# Tuning a minibinder against a bacterial peroxiredoxin

The target, a bacterial peroxiredoxin: MAKKLLIMLVNTDPRNGEELGAPFFQASVAAAMDYEVEVVCTATAGRLMKKGVAEKLVVKEGSPKTVYDFIKEAHEAGVKFLCCSPNLDLFDMTKEDLIPECSGIVGGAYVIEEVMEGDNTKVLSY

The starting binder, 64 residues long: SGKEMQKAVKEILSKAKNGELNEEEFLKKMKDQFFAYFPASPENKELFEAMKKELLEAFKEVRQ

Predicted starting complex, target first:
């Protein structure tokens, strides 16, 4: 039975990296269970996919580990990070501005198709 | 490499799979890992409590 976890970052303000703990931890657990894991960065979280942003953010004040370090760790574990297409205009970026860990650009139809048509897809929102 | 959290989580799941942890011990180890990396703010405490449902599903699944 193939299982997929789709994590939607909808309400998370990445400028406060403390809010990213739960989604990164859940992504890590699911990847360790060999699930297909995708993180869709939407709304204010879309800026995480722009080069130069996540490396300047921390999950804990004073920590040497940046948000980008967590993105890299998750990506190395097989997690796919996806950028929502309206965020390109919102954050004044082109495809070339995306971090290498970004696996693609998706629109709203992709999310609906995954939820409604995907076998064994579970969705969590943060 | 930046796989420190992933490695720890994988070890906990492996111990659960091998019958080395009961449900309470599993949740305690996962809680310790979460708060090793993320601050123990009221928001994160509430988020971890909500995560327990998914963590228990993972425990059940690896024990199959």
């Amino acid at each position: 039975m193939a299982k997929k976890l789709l994590i939607m970052l909808v309400n998370t303000d990445p400028r406060n990296g403390e809010e990213l703990g739960a989604p990164f931890f859940q992504a890590s657990v699911a990847a360790a269970m060999d699930y297909e894991v995708e993180v869709v960065c939407t709304a204010t979280a879309g800026r995480l996919m722009k080069k130069g942003v996540a490396e300047k953010l921390v999950v804990k004040e004073g920590s040497p580990k940046t948000v980008y370090d967590f993105i890299k760790e998750a990506h190395e574990a097989g997690v796919k990070f996806l950028c929502c297409s309206p965020n390109l205009d919102l954050f004044d970026m082109t495809k070339e501005d995306l971090i290498p860990e970004c696996s693609g650009i998706v629109g709203g139809a992709y999310v609906i198709e995954e939820v409604m048509e995907g076998d064994n897809t579970k969705v969590l929102s943060y | 490499s930046g796989k420190e959290m992933q490695k720890a989580v994988k070890e906990i799941l492996s111990k659960a799979k091998n019958g080395e942890l009961n449900e309470e011990e599993f949740l305690k180890k996962m809680k310790d890992q979460f708060f090793a990396y993320f601050p123990a703010s009221p928001e994160n405490k509430e988020l971890f409590e909500a995560m327990k449902k998914e963590l228990l599903e993972a425990f059940k699944e690896v024990r199959q």

The site centres on a helical stretch of the target, where small residues (G21, A22, A32) lie among larger nonpolar ones (F24, F25, V29, M33). Target V59 and F70 extend this surface, and charged residues such as E18, E19, E73 and K122 border it. The binder meets the site with three helices and the loop between helices 2 and 3.

All structures and outcomes here are computed rather than measured, so real binding may differ. Each mutant is made from, and compared with, the best design so far, called the incumbent.

## Mutant 1: S41T

Is complex formation with the target predicted to be favoured or disfavoured by S41T?

Result: Favoured. Binder position 41 lies in the loop, where serine only grazes target E18. Threonine keeps the hydroxyl and adds a methyl group, but its contact is just as light. Elsewhere, binder E43 settles against target E19, and binder F38 loses contact with target F25. These shifts do not clearly explain the gain. S41T is carried forward in the new incumbent.

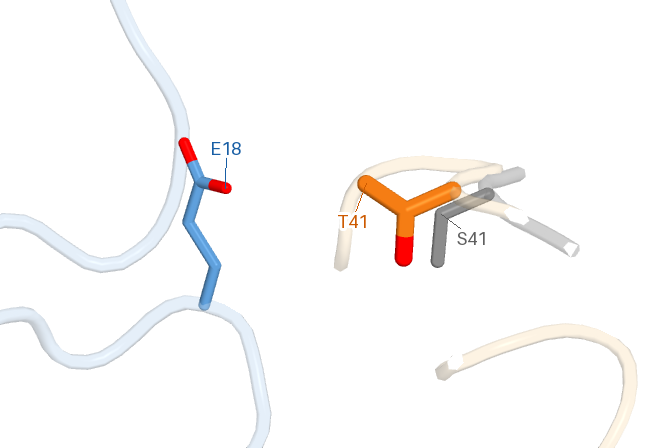
S41T near target E18, with the old side chain in gray, the new one in orange and the target residue in blue. In every panel, a dashed line is a polar contact in that particular model; the text counts only contacts that most of the models share.

## Mutant 2: E54N

Does E54N raise, lower or preserve predicted binding to the target?

Result: It roughly preserves it. In binder helix 3, E54 rests against target Q26 and L124. The shorter, neutral asparagine gives up that packing and hydrogen bonds to Q26, while binder L47 gains contact with target Y126. The gains and losses may cancel. The incumbent stays.

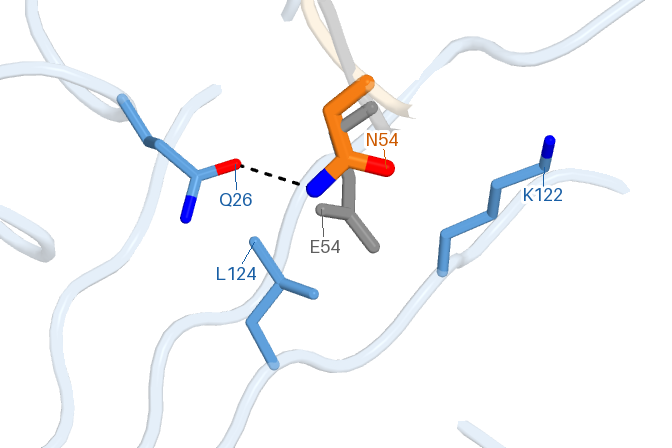
E54N with target Q26, K122 and L124.

## Mutant 3: P39G

Is P39G expected to strengthen the binder's hold on the target?

Result: No, predicted binding gets much weaker. P39, in the binder's loop, lies against target E18 and K60. With glycine, the binder cannot be placed reliably on the target. Losing the proline ring removes both a packing surface and a backbone restraint, which may let the loop lose its shape.

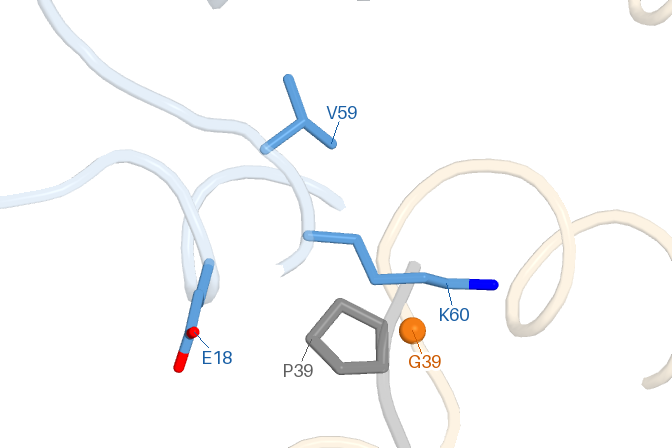
P39G laid onto the incumbent's pose, with target E18, V59 and K60.

## Mutant 4: M30W

Does M30W favour or disfavour the modelled complex?

Result: It strongly disfavours it. M30, in binder helix 2, presses against target F25, whereas the tryptophan mutant has no dependable bound arrangement. Methionine can bend to fit around an aromatic ring, and a large, rigid indole probably cannot use the same space.

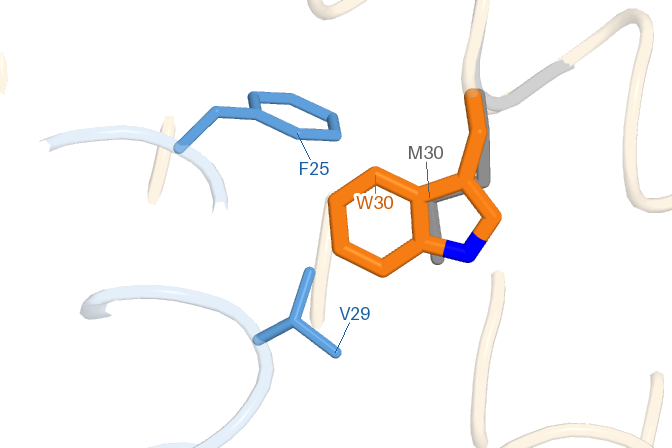
M30W laid onto the incumbent's pose, with target F25 and V29.

## Mutant 5: L13Y

Is computed binding raised, lowered or preserved by L13Y?

Result: Lowered, by a large margin. L13, in binder helix 1, covers target A32 and M33, a nonpolar patch that suits leucine. The mutant's position on the target is uncertain, so its contacts cannot be read. Tyrosine may be too long here, or its hydroxyl may lack a partner.

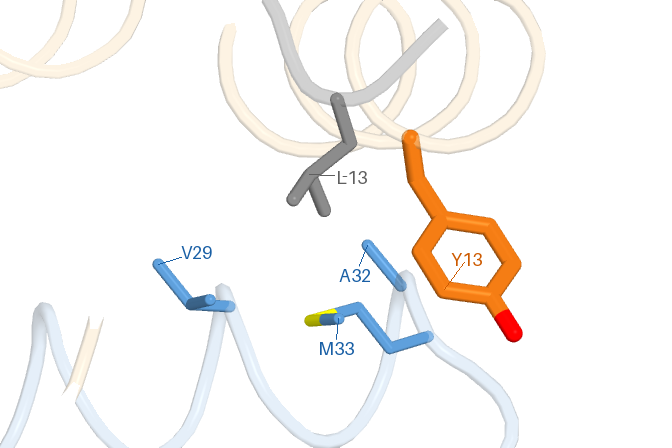
L13Y beside target V29, A32 and M33.

## Mutant 6: P39L

Does P39L strengthen the binder's predicted grip?

Result: No, it greatly weakens it. Leucine could in principle replace the loop proline's nonpolar contact with target E18 and K60, yet no trustworthy complex emerges. Since both glycine and leucine fare badly, the likely requirement is proline's particular shape and its restraint on the backbone.

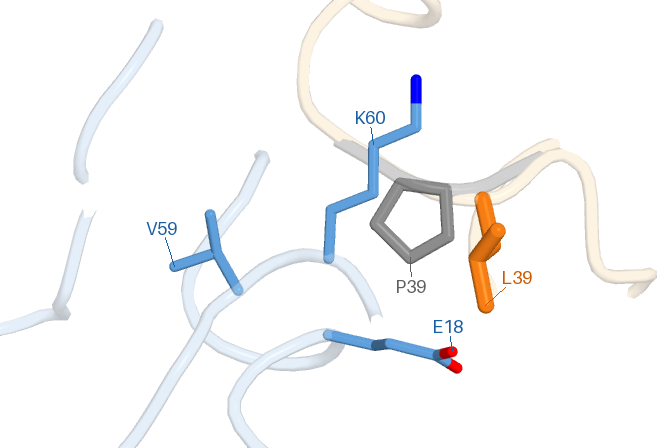
P39L with target E18, V59 and K60.

## Mutant 7: N44Q

Is complex formation expected to be favoured or disfavoured by N44Q?

Result: Strongly disfavoured. In the incumbent, N44 of helix 3 hydrogen bonds to the backbone of target E18. Glutamine keeps that bond and adds packing against E18, but binder E43 moves away from target E19 and binder E54 stops packing against target Q26. Fitting in the extra methylene may displace the helix.

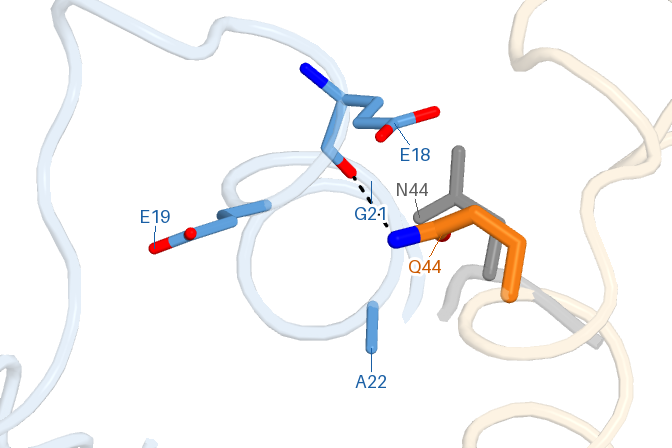
N44Q among target E18, E19, G21 and A22.

## Mutant 8: F38Q

Does F38Q raise, lower or preserve modelled binding?

Result: It lowers it sharply. In the incumbent's loop, F38 nestles against target G21, V59 and F70. Glycine has no side chain, so it leaves room for a flat ring to approach the target helix. Polar, flexible glutamine probably fills this space poorly, and the mutant has no reliable placement.

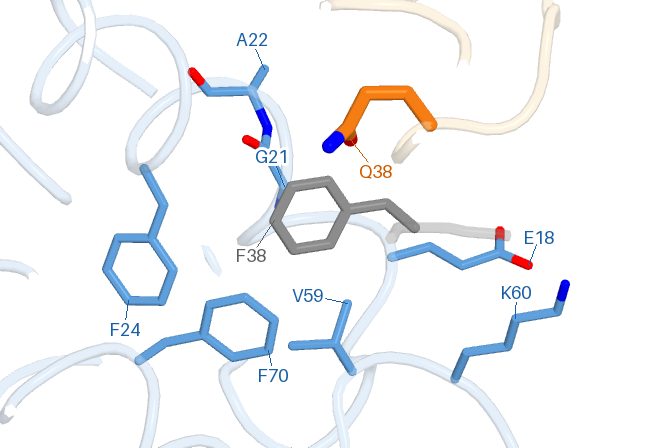
F38Q with target E18, G21, A22, F24, V59, K60 and F70.

## Mutant 9: F38Y

Is F38Y predicted to tighten the binder's hold?

Result: No, computed binding gets much weaker. Tyrosine retains the ring that meets target G21, V59 and F70, but the bound arrangement again becomes uncertain. Its only addition is a hydroxyl, which suggests that this hollow lacks either the room or a hydrogen bonding partner for it.

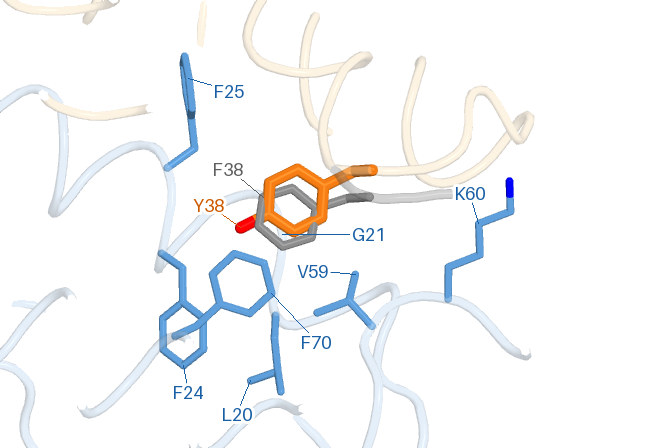
F38Y with target L20, G21, F24, F25, V59, K60 and F70.

## Mutant 10: E43K

In the prediction, does E43K favour or disfavour complex formation?

Result: It favours it. E43, early in binder helix 3, lies against target E19, putting negative charges close together. Lysine makes no lasting target contact, so relief of that repulsion is a likelier explanation than a new salt bridge. Binder F38 also regains target F25, binder L47 meets target Y126, and binder E54 leans on target K122. E43K joins S41T in the new incumbent.

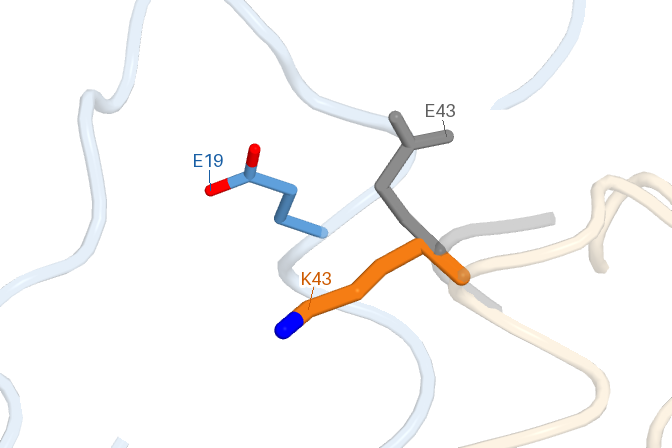
E43K near target E19.

## Mutant 11: K28Q

Is predicted binding raised, lowered or preserved by K28Q?

Result: Essentially preserved. Neither lysine nor glutamine at this position in binder helix 2 keeps up any contact with the target, which probably explains why removing the charge matters so little. The change is not kept.

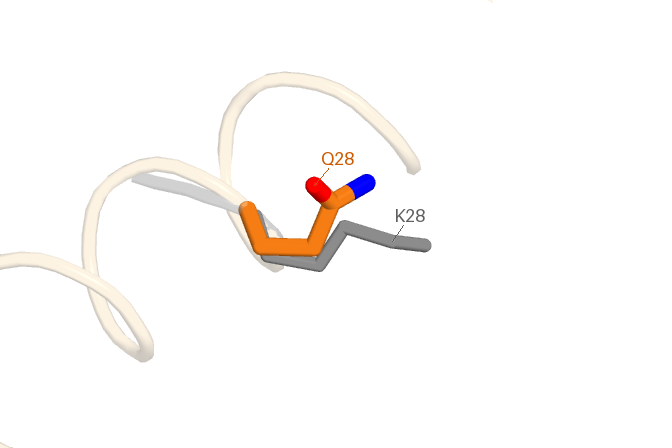
K28Q, with no target residue close enough to be drawn.

## Mutant 12: N44Q

With K43 now in the binder, does N44Q strengthen its modelled hold?

Result: No, predicted binding again gets much weaker. Glutamine still keeps asparagine's bond to the backbone of target E18 and adds packing there. However, binder M5 loses target F24, binder L47 loses target Y126, and binder E54 loses its hydrogen bond to target Q26. The same outcome in both backgrounds suggests that asparagine's shorter reach helps seat the binder.

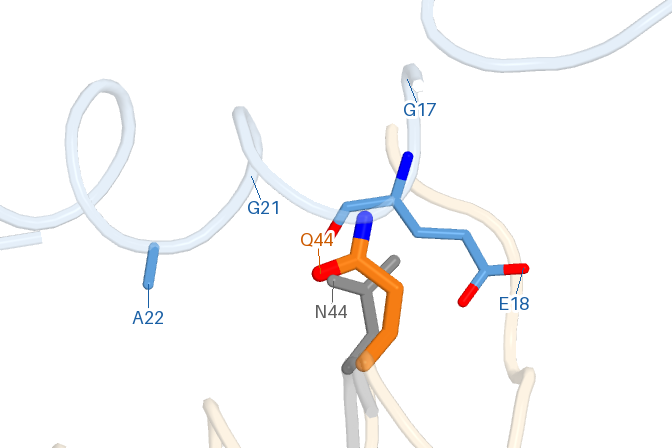
N44Q among target G17, E18, G21 and A22.

## Mutant 13: F34W

Is the predicted complex favoured or disfavoured by F34W?

Result: Heavily disfavoured. F34, in binder helix 2, lies over target G21 and A22 and against F25. With tryptophan, no convincing bound structure is found. The small target residues allow a close approach, and a larger ring system may prop the surfaces apart.

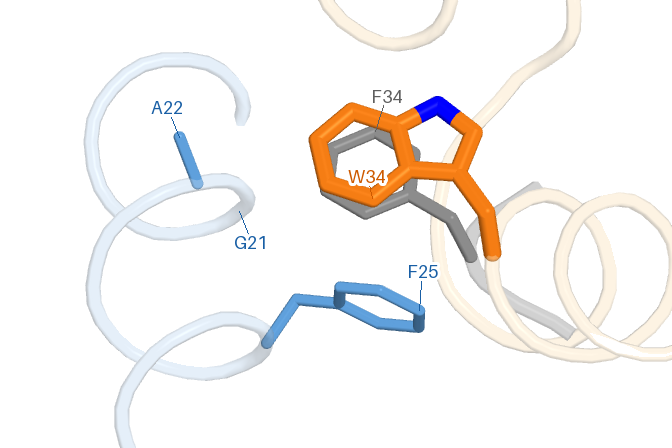
F34W beside target G21, A22 and F25.

## Mutant 14: F38D

Is F38D expected to raise, lower or preserve binding?

Result: It is expected to lower it greatly. Binder F38 now contacts target G21, F25, V59 and F70, while aspartate reaches only G21. Binder M5 also loses target F24 and F70, and binder Q6 loses its hydrogen bond to target S28. A new salt bridge between binder K43 and target E19 does not compensate. A short, charged side chain probably leaves the hollow unfilled and is costly to strip of water.

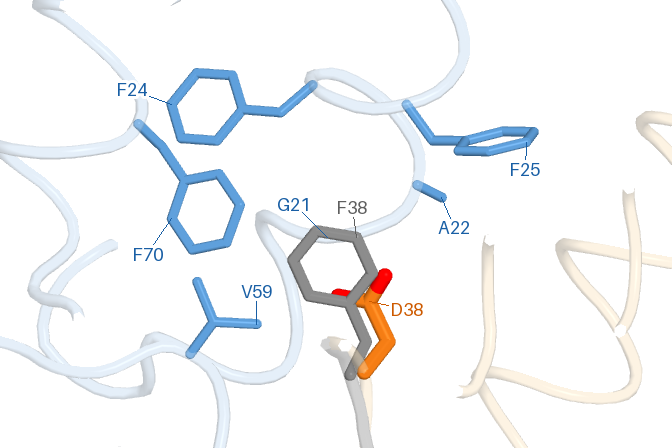
F38D with target G21, A22, F24, F25, V59 and F70.

## Mutant 15: L47P

Does L47P strengthen the binder's computed hold on the target?

Result: No, it weakens it severely. L47, in binder helix 3, touches target A22 and Y126, whereas proline only brushes A22. Binder M5 loses target F24 and F70, and binder Q6 no longer bonds to target S28. New contacts appear, from binder G2 and Y37 to target E73 and from binder M30 to target V29. Proline lacks the backbone NH that a helix uses, so these scattered shifts may reflect a distorted helix that tilts the binder.

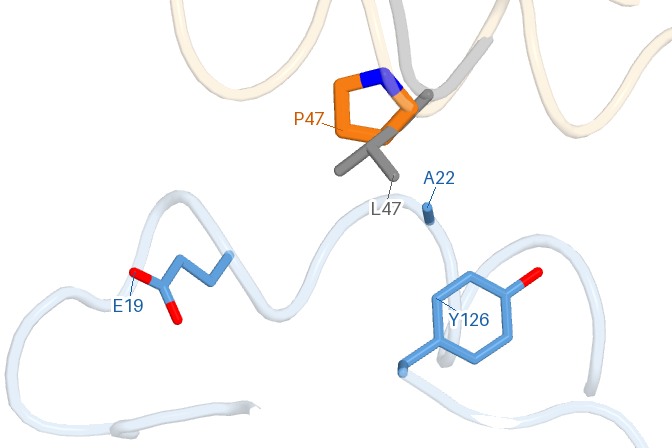
L47P with target E19, A22 and Y126.

## Mutant 16: L55M

Is L55M predicted to favour or disfavour complex formation?

Result: It is predicted to disfavour it. L55, in binder helix 3, sits against target V29, while methionine only skims target F25. Packing is also lost between binder F38 and target F25, binder E54 and target K122, and binder V62 and target M33. Both side chains are nonpolar, so leucine's branched shape is probably what fits. The incumbent stays.

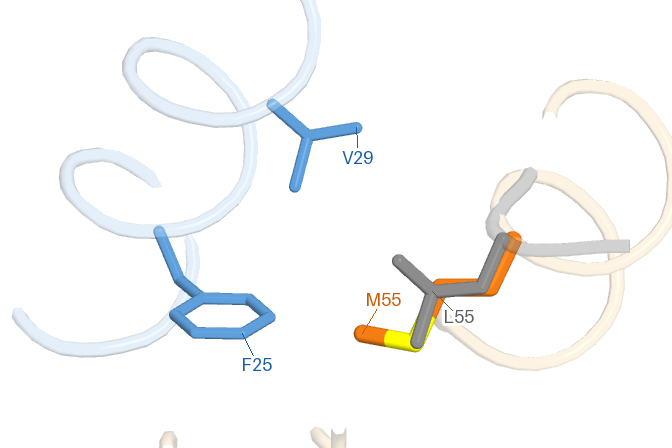
L55M near target F25 and V29.

## Mutant 17: E4Q

Does E4Q raise, lower or preserve computed binding?

Result: It leaves it about the same. E4, in binder helix 1, makes only glancing contact with target E73, as does glutamine. Unlike the former binder E43, this glutamate may be too loosely engaged with its acidic neighbour for the charge to matter. The change is not kept.

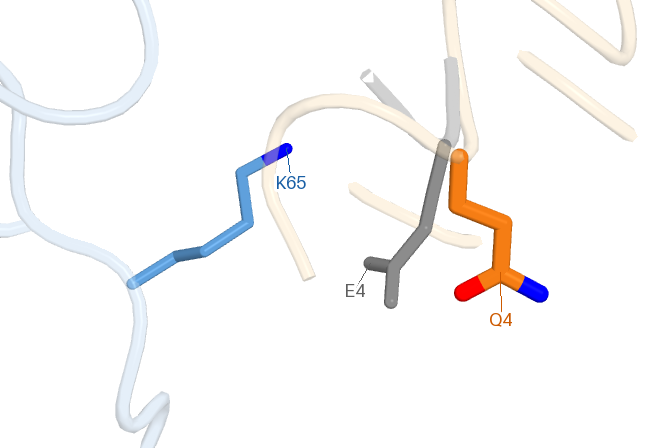
E4Q with target K65.

## Mutant 18: F38Q

In the binder carrying K43, is F38Q expected to strengthen the hold on the target?

Result: No, predicted binding gets much weaker. The change removes the loop's ring from among target G21, F25, V59 and F70, and the binder once more has no dependable placement. Relieving repulsion at binder position 43 apparently cannot offset the loss of this nonpolar anchor.

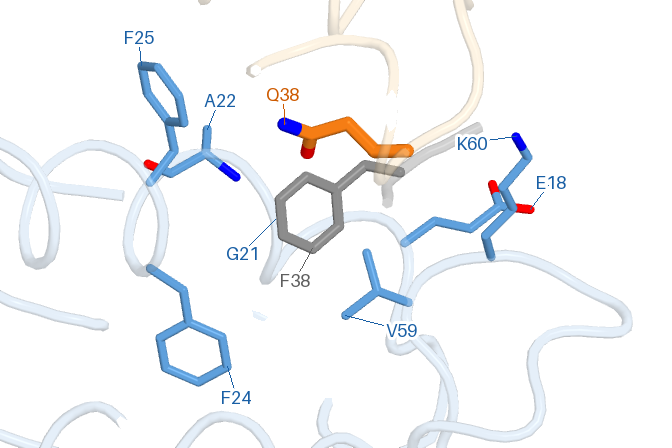
F38Q with target E18, G21, A22, F24, F25, V59 and K60.

## The final design

The best design is mutant 10, which carries S41T and E43K. It is predicted to bind far better than the starting design, and its interface is modelled with confidence.

Its sequence: SGKEMQKAVKEILSKAKNGELNEEEFLKKMKDQFFAYFPATPKNKELFEAMKKELLEAFKEVRQ

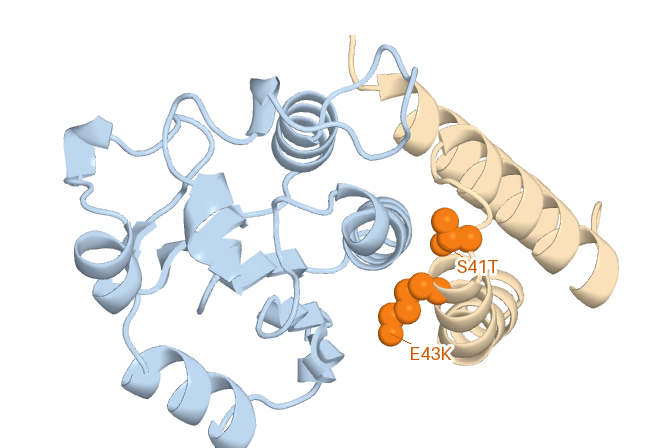
The whole final complex, with the target in pale blue, the binder in pale orange and the side chains changed by S41T and E43K as orange spheres.

## What this target wants from a binder

The predictions favour a closely fitted nonpolar face. Binder M5, V9, M30, F34, F38 and M51 gather around target F25, while binder L13, L55, A58 and V62 cover the patch formed by target V29, A32 and M33. Phenylalanine is preferred at binder positions 34 and 38, flexible methionine at 30, and leucine at 13, 47 and 55, at least over the alternatives tried.

In and just after the binder's loop, the predictions favour proline at 39, threonine at 41, and asparagine at 44 to reach the backbone of target E18. At binder position 43, near acidic target E19, lysine does better than glutamate.

Polar contacts complete the modelled rim. Binder Q6 hydrogen bonds to target S28, binder E54 and E57 pair with target K122, and binder E61 pairs with target K3. Of these, only position 54 is varied, and it tolerates asparagine in the earlier background. Binder positions 4 and 28 tolerate glutamine.

The predictions argue against larger rings at binder positions 13, 30 and 34, polar or charged groups at 38, glycine or leucine at 39, and proline at 47. Even the conservative changes F38Y, N44Q and L55M lower predicted binding, which suggests that this surface selects for side-chain length and shape as well as chemical class.